Engineer: What is the target, and where does the binder sit?

Analyst: The target is a glyoxalase/fosfomycin resistance/dioxygenase domain-containing protein from Trichoderma. The binder, a 115-residue nanobody, is modelled against its N-terminal segment and a patch of strands and loops. The structures, and every gain, loss or neutral effect described here, are computational estimates rather than measurements.

Engineer: The target sequence is: MSAFTEECYGQMCWLTIPVINIDRAKAFYAEVFSWETNPQSVPHGRPGVKELFFFNRGKALNGAFYVMEDGFHVINHAIGARDCLSVHPSFNVENCKKTLELVEKLGGKTQLHKTEIPGDMGYYARFIDTEDNLIGIWSKI

The starting nanobody is: QLQLVESGGGLVQAGGSMRLSCAASRNIYPFILGWHRQAPGKQRELVAKIQYYDPDYADSVKGRFTISRDNTKNTVYLQMNSLKVEDTAVYYCAARDLPYGRDYWGQGTQVTVSS

Backbone model:
Amino acid sequence: MSAFTEECYGQMCWLTIPVINIDRAKAFYAEVFSWETNPQSVPHGRPGVKELFFFNRGKALNGAFYVMEDGFHVINHAIGARDCLSVHPSFNVENCKKTLELVEKLGGKTQLHKTEIPGDMGYYARFIDTEDNLIGIWSKI
Amino acid sequence: QLQLVESGGGLVQAGGSMRLSCAASRNIYPFILGWHRQAPGKQRELVAKIQYYDPDYADSVKGRFTISRDNTKNTVYLQMNSLKVEDTAVYYCAARDLPYGRDYWGQGTQVTVSS
Repeated sequence: MSAFTEECYGQMCWLTIPVINIDRAKAFYAEVFSWETNPQSVPHGRPGVKELFFFNRGKALNGAFYVMEDGFHVINHAIGARDCLSVHPSFNVENCKKTLELVEKLGGKTQLHKTEIPGDMGYYARFIDTEDNLIGIWSKI
Repeated sequence: QLQLVESGGGLVQAGGSMRLSCAASRNIYPFILGWHRQAPGKQRELVAKIQYYDPDYADSVKGRFTISRDNTKNTVYLQMNSLKVEDTAVYYCAARDLPYGRDYWGQGTQVTVSS
């Protein structure tokens, strides 16, 4: 008998984000996506991970920032090749253009500007966060 | 692995109050935490749960019971007020880790409400 909820197999249950500078990363995601980060770090116990910090956005997004040692952070985008993609998360935002402007102000970089999805399906964009991770966004307008 | 240990149960008169505690063996931030109860001959039922700081309650206890958590002490609480004889049960602390969806249970603590 499950203690709390029915099983949701195949749904995203956890997001791990490798980071270099935890204070910069948590400030960035607090401003850009309104994430909350638990201030109490925990050890991970594996080589290459200094420590981790849990974060959430409401009850639907759960994850951790992994503070990485040098050489253990694999980059999920190709420098100078905007159309070369890896698996990356996408997040709902109010307006992709406004989000990209905030990302740039906070030290991130636009990877793909606000682009209309044909068929009245909204807009998407992509950015590189302050930790060199590729992140997608989507907005209705 | 997560270990959960309940405390604070016992005998109380109807109309009284009691606070249950559940101590966890490690950081509980990435867990849904809650309390179930089981009266003799009844099915175990969820009484209260809390994810981060967002609580949810069974209708039978709304307004009388309050769940809370202290992440720095790795402890979850159930404050039970205006107790009724029908609240008599073994109360179990429960947790579900959010990364893996695994459930953990305490051994339970008896709460007996006398008239």

Numbering runs sequentially along each chain, without an antibody scheme. How does the first step, Y52T in the binder's CDR2, fare?

Analyst: It is predicted to be deleterious. Y52 rests against target N56 and N62 and hydrogen-bonds to N62. The threonine variant has no reliable pose, but its short side chain probably cannot reach as far. The starting design remains the current lead.

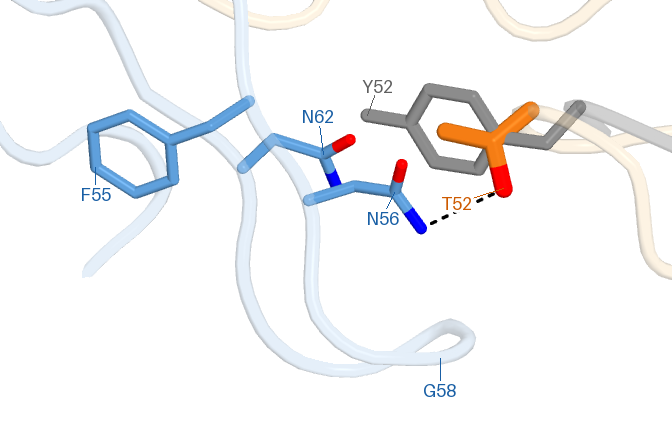
Y52T beside target F55, N56, G58 and N62, with the old side chain gray, the new one orange and target residues blue. In every panel, a dashed line is a polar contact in that particular model; the text counts only contacts that most of the models share.

Engineer: What about its neighbour, with Q51Y?

Analyst: The prediction is deleterious. Q51 lies against target K59 and hydrogen-bonds to its backbone. The variant cannot be placed with confidence; a rigid ring may fit poorly where a slender, flexible amide reaches the main chain.

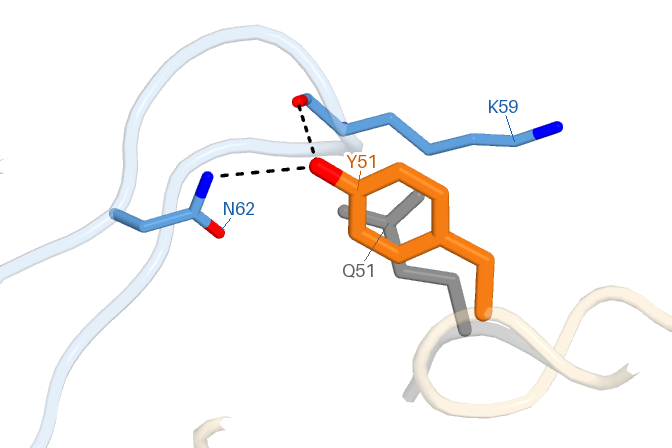
Q51Y with target K59 and N62.

Engineer: And Y52R?

Analyst: That mutation is also predicted to be deleterious, and yields no dependable structure. Arginine has length and hydrogen-bond donors, so reach alone seems insufficient. Together with threonine, it suggests that target N56 and N62 suit a flat ring tipped with a hydroxyl.

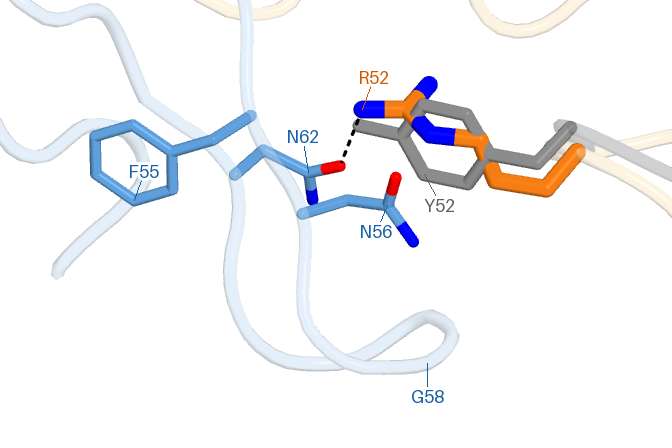
Y52R with target F55, N56, G58 and N62.

Engineer: In CDR3, what does P99E do?

Analyst: It is predicted to be beneficial, and the variant becomes the current lead. Proline sits against target W14. Glutamate keeps that contact and adds a hydrogen bond to Y66, on a target strand. Its methylene groups plausibly preserve the packing, while its carboxylate offers an acceptor that proline's side chain lacks.

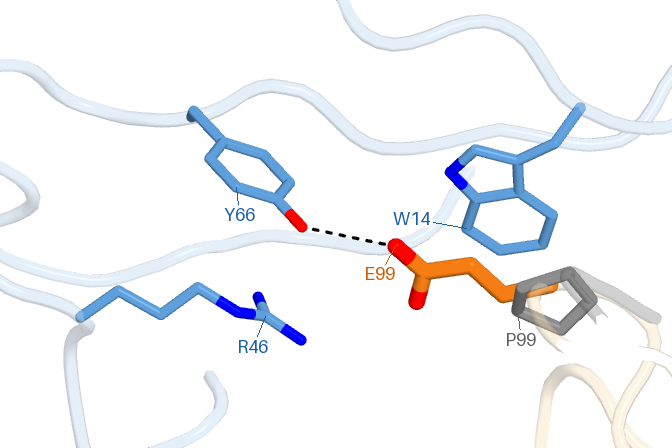
P99E with target W14, R46 and Y66.

Engineer: Suppose that position changes again, with E99F?

Analyst: The predicted effect is deleterious, so E99 stays. Phenylalanine might seem a natural partner for target W14, but it cannot reproduce glutamate's hydrogen bond to Y66. With no trustworthy pose, lost polarity and added bulk are both possible causes.

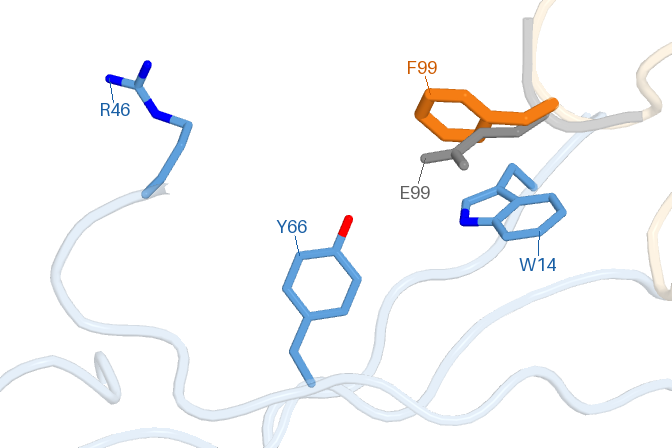
E99F with target W14, R46 and Y66.

Engineer: How does D103T, further along CDR3, compare?

Analyst: This step is predicted to be beneficial and is carried forward with E99. Aspartate contacts target A3 and hydrogen-bonds to its backbone, whereas threonine only grazes F4 and T5.

Other contacts shift too. Binder H36 gives up its packing and backbone hydrogen bond at target A3 and settles against F4. Binder L46 reaches target M1, binder N27 gains a hydrogen bond to target N38, and binder Q51 loses its bond to the target K59 backbone. The benefit may come from a resettling of the target's N-terminal segment, since threonine itself makes so little contact.

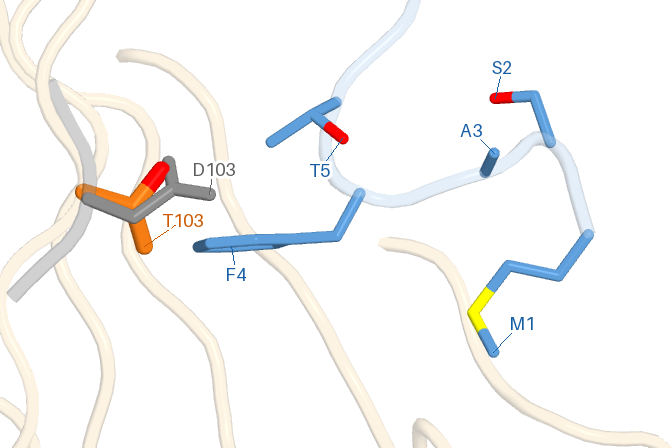
D103T with target M1, S2, A3, F4 and T5.

Engineer: What happens with R96Y in the same loop?

Analyst: It is predicted to be strongly deleterious. R96 lies along target F4 and T5 and forms a salt bridge with E7. No convincing pose emerges for tyrosine, which could supply a nonpolar surface but has no positive charge for E7. Losing that pairing is a likely cost.

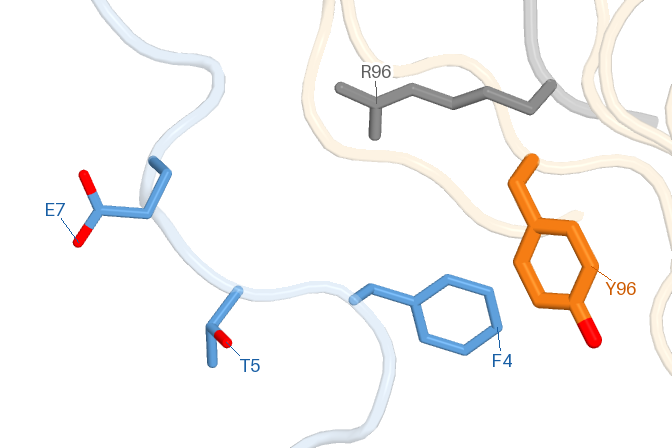
R96Y with target F4, T5 and E7.

Engineer: And N27T in CDR1?

Analyst: The mutation comes out as deleterious in the prediction. N27 hydrogen-bonds to target N38 and packs against V42 and F54, while threonine merely brushes Q40, V42 and F54. Binder Y29 also loses its packing against target N56, and binder K49 its bond to the target A3 backbone. Threonine branches close to the main chain and probably lacks the amide's reach.

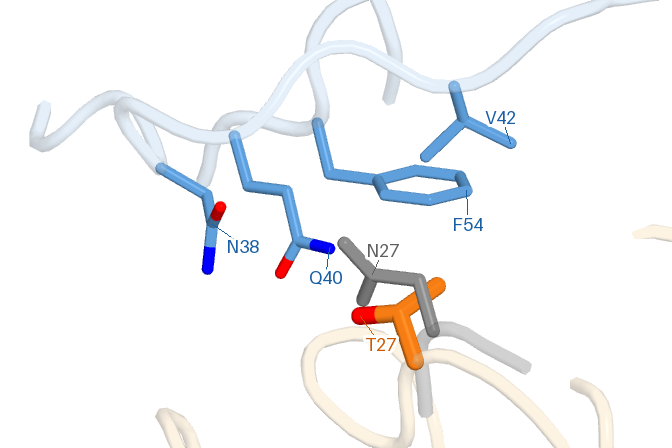
N27T with target N38, Q40, V42 and F54.

Engineer: Back in CDR2, how does D56G do?

Analyst: A strongly deleterious effect is predicted. D56 sits against target M1, and the glycine variant has no reliable placement. That contact alone hardly explains so large a drop. Glycine may also loosen the backbone at the end of CDR2.

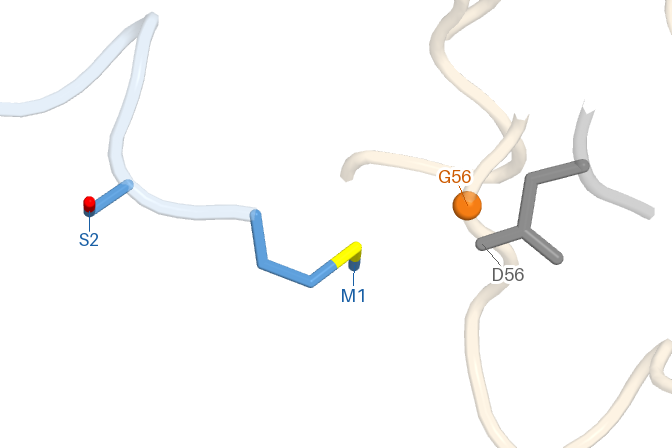
D56G with target M1 and S2.

Engineer: What about Y57F next door?

Analyst: It is predicted to be neutral, and the current lead keeps tyrosine. Either ring only skims target M1, so the hydroxyl appears to contribute little at this edge of the interface.

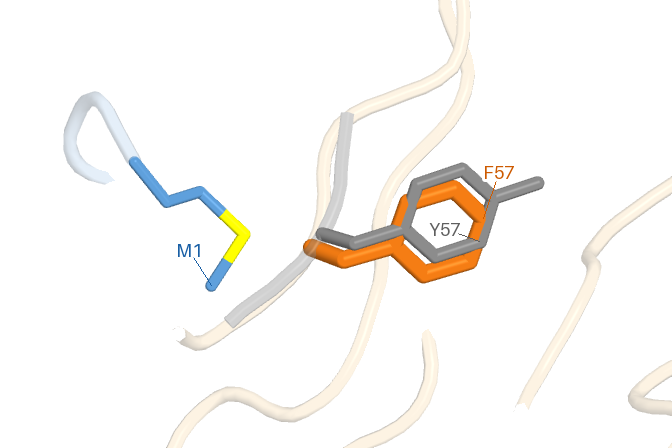
Y57F with target M1.

Engineer: What comes of D54N, also in CDR2?

Analyst: That step is predicted to be deleterious. D54 both touches target K59 and forms a salt bridge with it; asparagine keeps only the packing. Elsewhere, binder N27 loses its hydrogen bond to target N38, and binder K49 its bonding to target S2. Binder L46 gains contact with target A3 and binder Q51 a hydrogen bond to target N62, apparently without compensating. Aspartate and asparagine are nearly the same size, which points to charge as the useful property.

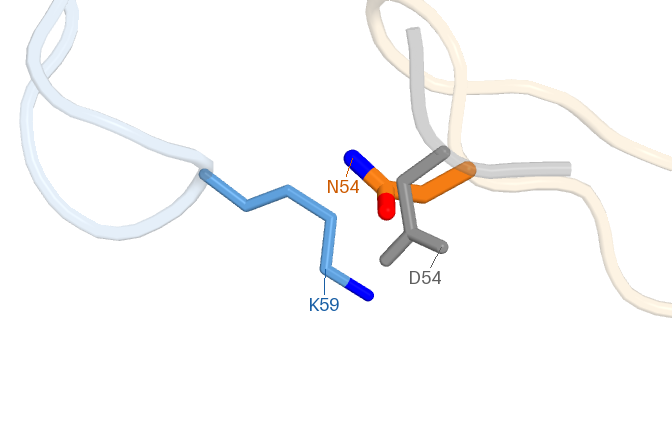
D54N with target K59.

Engineer: How does Y29D in CDR1 turn out?

Analyst: Strongly deleterious, by prediction. Y29 spreads across target N38, F54 and N56 and hydrogen-bonds to N56. The variant's pose is uncertain, but aspartate removes the broad ring and would put a charge near the nonpolar F54.

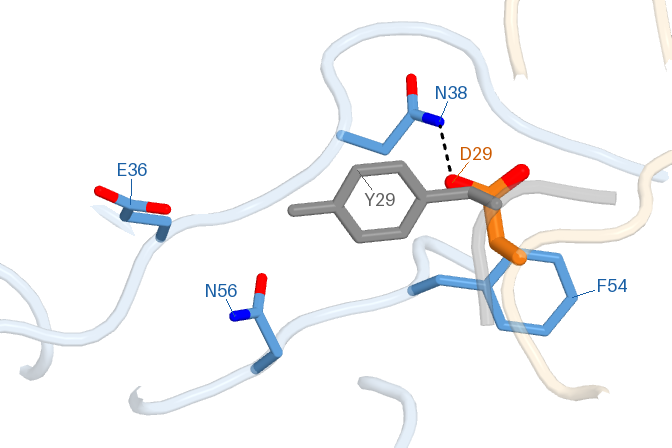
Y29D with target E36, N38, F54 and N56.

Engineer: And an uncharged residue there, Y29S?

Analyst: It too is predicted to be strongly deleterious, again without a dependable pose. Charge therefore cannot be the whole explanation at this position. Serine has a hydroxyl, but presumably can neither cover target F54 nor carry that group out to N56.

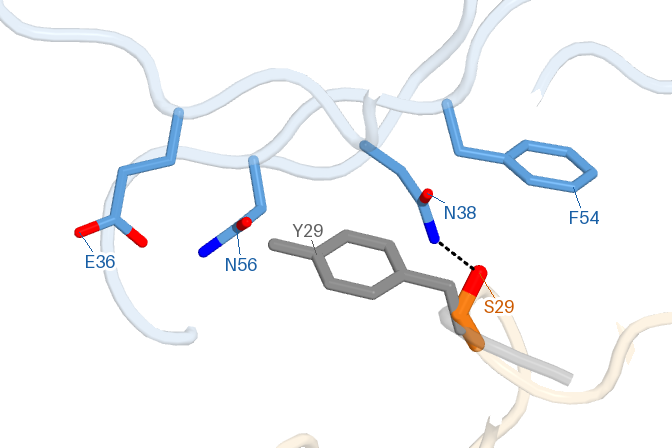
Y29S with target E36, N38, F54 and N56.

Engineer: What does E99F do now that the current lead carries T103?

Analyst: Here it is predicted to be strongly deleterious, a larger setback than before. In this background, E99 hydrogen-bonds to both target W14 and Y66 while still resting on W14. Phenylalanine again gives no credible pose, and it may cost more because there is more polar contact to lose.

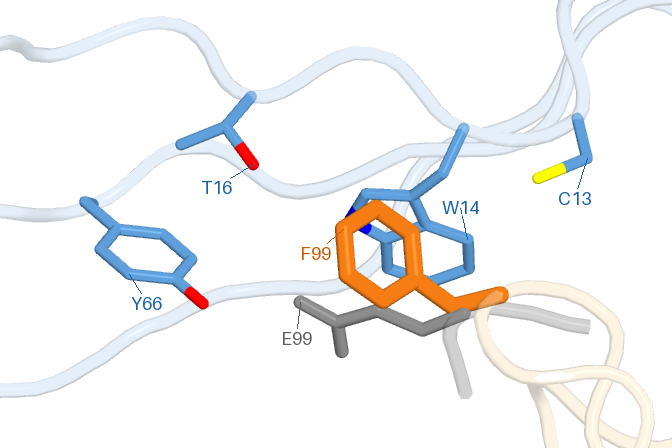
E99F laid onto the earlier design's pose, with target C13, W14, T16 and Y66.

Engineer: What about a different ring in CDR1, Y29H?

Analyst: The prediction is strongly deleterious. Histidine still lies against target N38 and F54 and forms a hydrogen bond to N38, but tyrosine's contacts with N56 are gone. Binder N27 loses its own bond to N38, while binder Q51 regains the one to the target K59 backbone. All three replacements at position 29 are smaller than tyrosine, which suggests that spanning the patch as far as N56 matters.

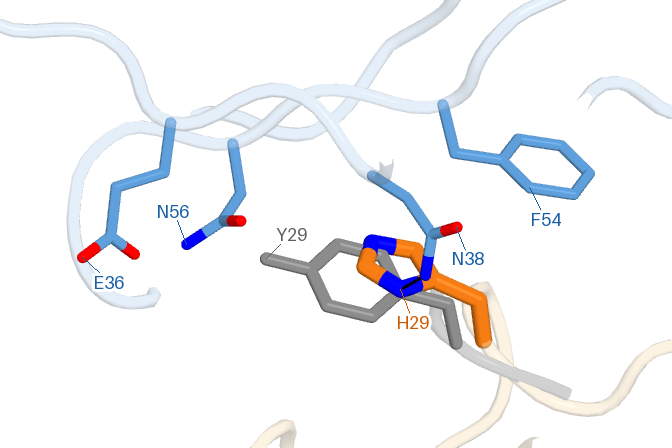
Y29H with target E36, N38, F54 and N56.

Engineer: And I32R in that loop?

Analyst: This mutation is predicted to be strongly deleterious. I32 makes a hydrophobic contact with target F4. The arginine variant cannot be positioned reliably, but a long, charged side chain would probably crowd that ring, which binder K49 and R96 already flank with positive charges.

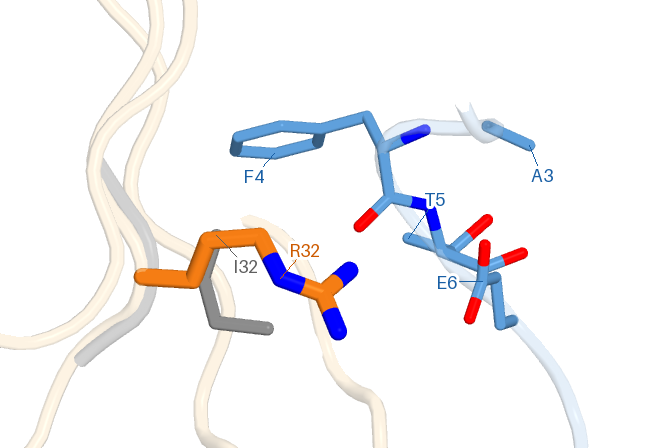
I32R laid onto the earlier design's pose, with target A3, F4, T5 and E6.

Engineer: How does G101Q in CDR3 fare?

Analyst: It is predicted to be beneficial and joins the current lead. Glycine has no consistent target contact, and glutamine only brushes target E6 and C13. Binder T103 now packs against target F4 and binder Q51 bonds to the target K59 backbone, while binder E99 loses its hydrogen bond to target Y66. Glutamine's own contacts do not explain the gain; replacing a flexible glycine may favor a better-fitting loop shape.

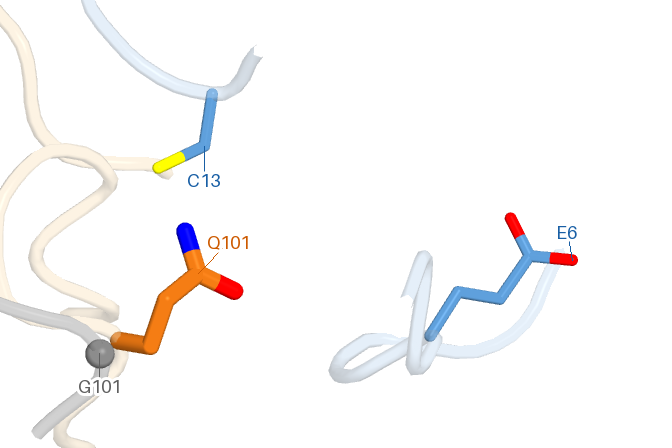
G101Q with target E6 and C13.

Engineer: Which variant ranks highest overall?

Analyst: The one carrying P99E, G101Q and D103T. It is predicted to be far better than the start, with moderate confidence in its modelled interface. Its sequence is: QLQLVESGGGLVQAGGSMRLSCAASRNIYPFILGWHRQAPGKQRELVAKIQYYDPDYADSVKGRFTISRDNTKNTVYLQMNSLKVEDTAVYYCAARDLEYQRTYWGQGTQVTVSS

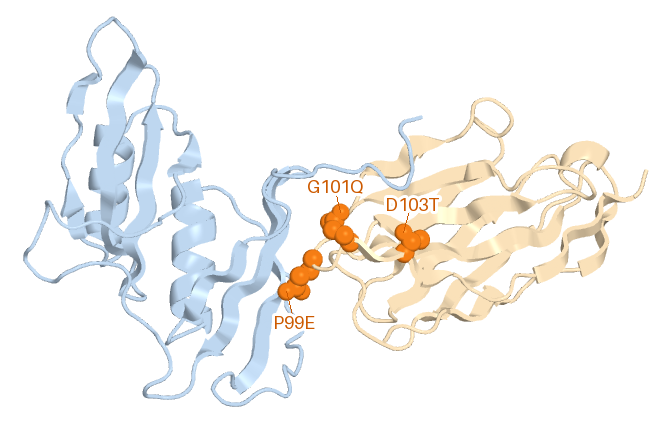
The whole final complex, with the target pale blue, the binder pale orange and the side chains that differ from the start as orange spheres.

Engineer: So what does this target want from a binder?

Analyst: The predictions favor a close fit around target F4, supplied by binder I32, H36, L46, K49, A94, R96 and T103. Position 32 does better with hydrophobic isoleucine than arginine, and 103 with neutral threonine than aspartate. Nearby, binder K49 hydrogen-bonds to the target's N-terminal backbone, and binder D56 rests on target M1.

On the strands, they favor tyrosines that both pack and hydrogen-bond: binder Y29 at target F54 and N56, and binder Y52 at target N56 and N62. Amides suit binder positions 27 and 51. Complementary charges are preferred too, with binder D54 facing target K59 and binder R96 facing target E7. Beside target W14, glutamate at binder position 99 outranks proline and phenylalanine, although its bond to Y66 is absent from the best design. Glutamine is favored over glycine at 101, perhaps indirectly, and position 57 tolerates losing its hydroxyl.

The predictions argue against shrinking the tyrosines at 29 and 52, removing either salt bridge, introducing glycine at 56, placing arginine at 32 or 52, or putting a bulky ring at 51 or 99.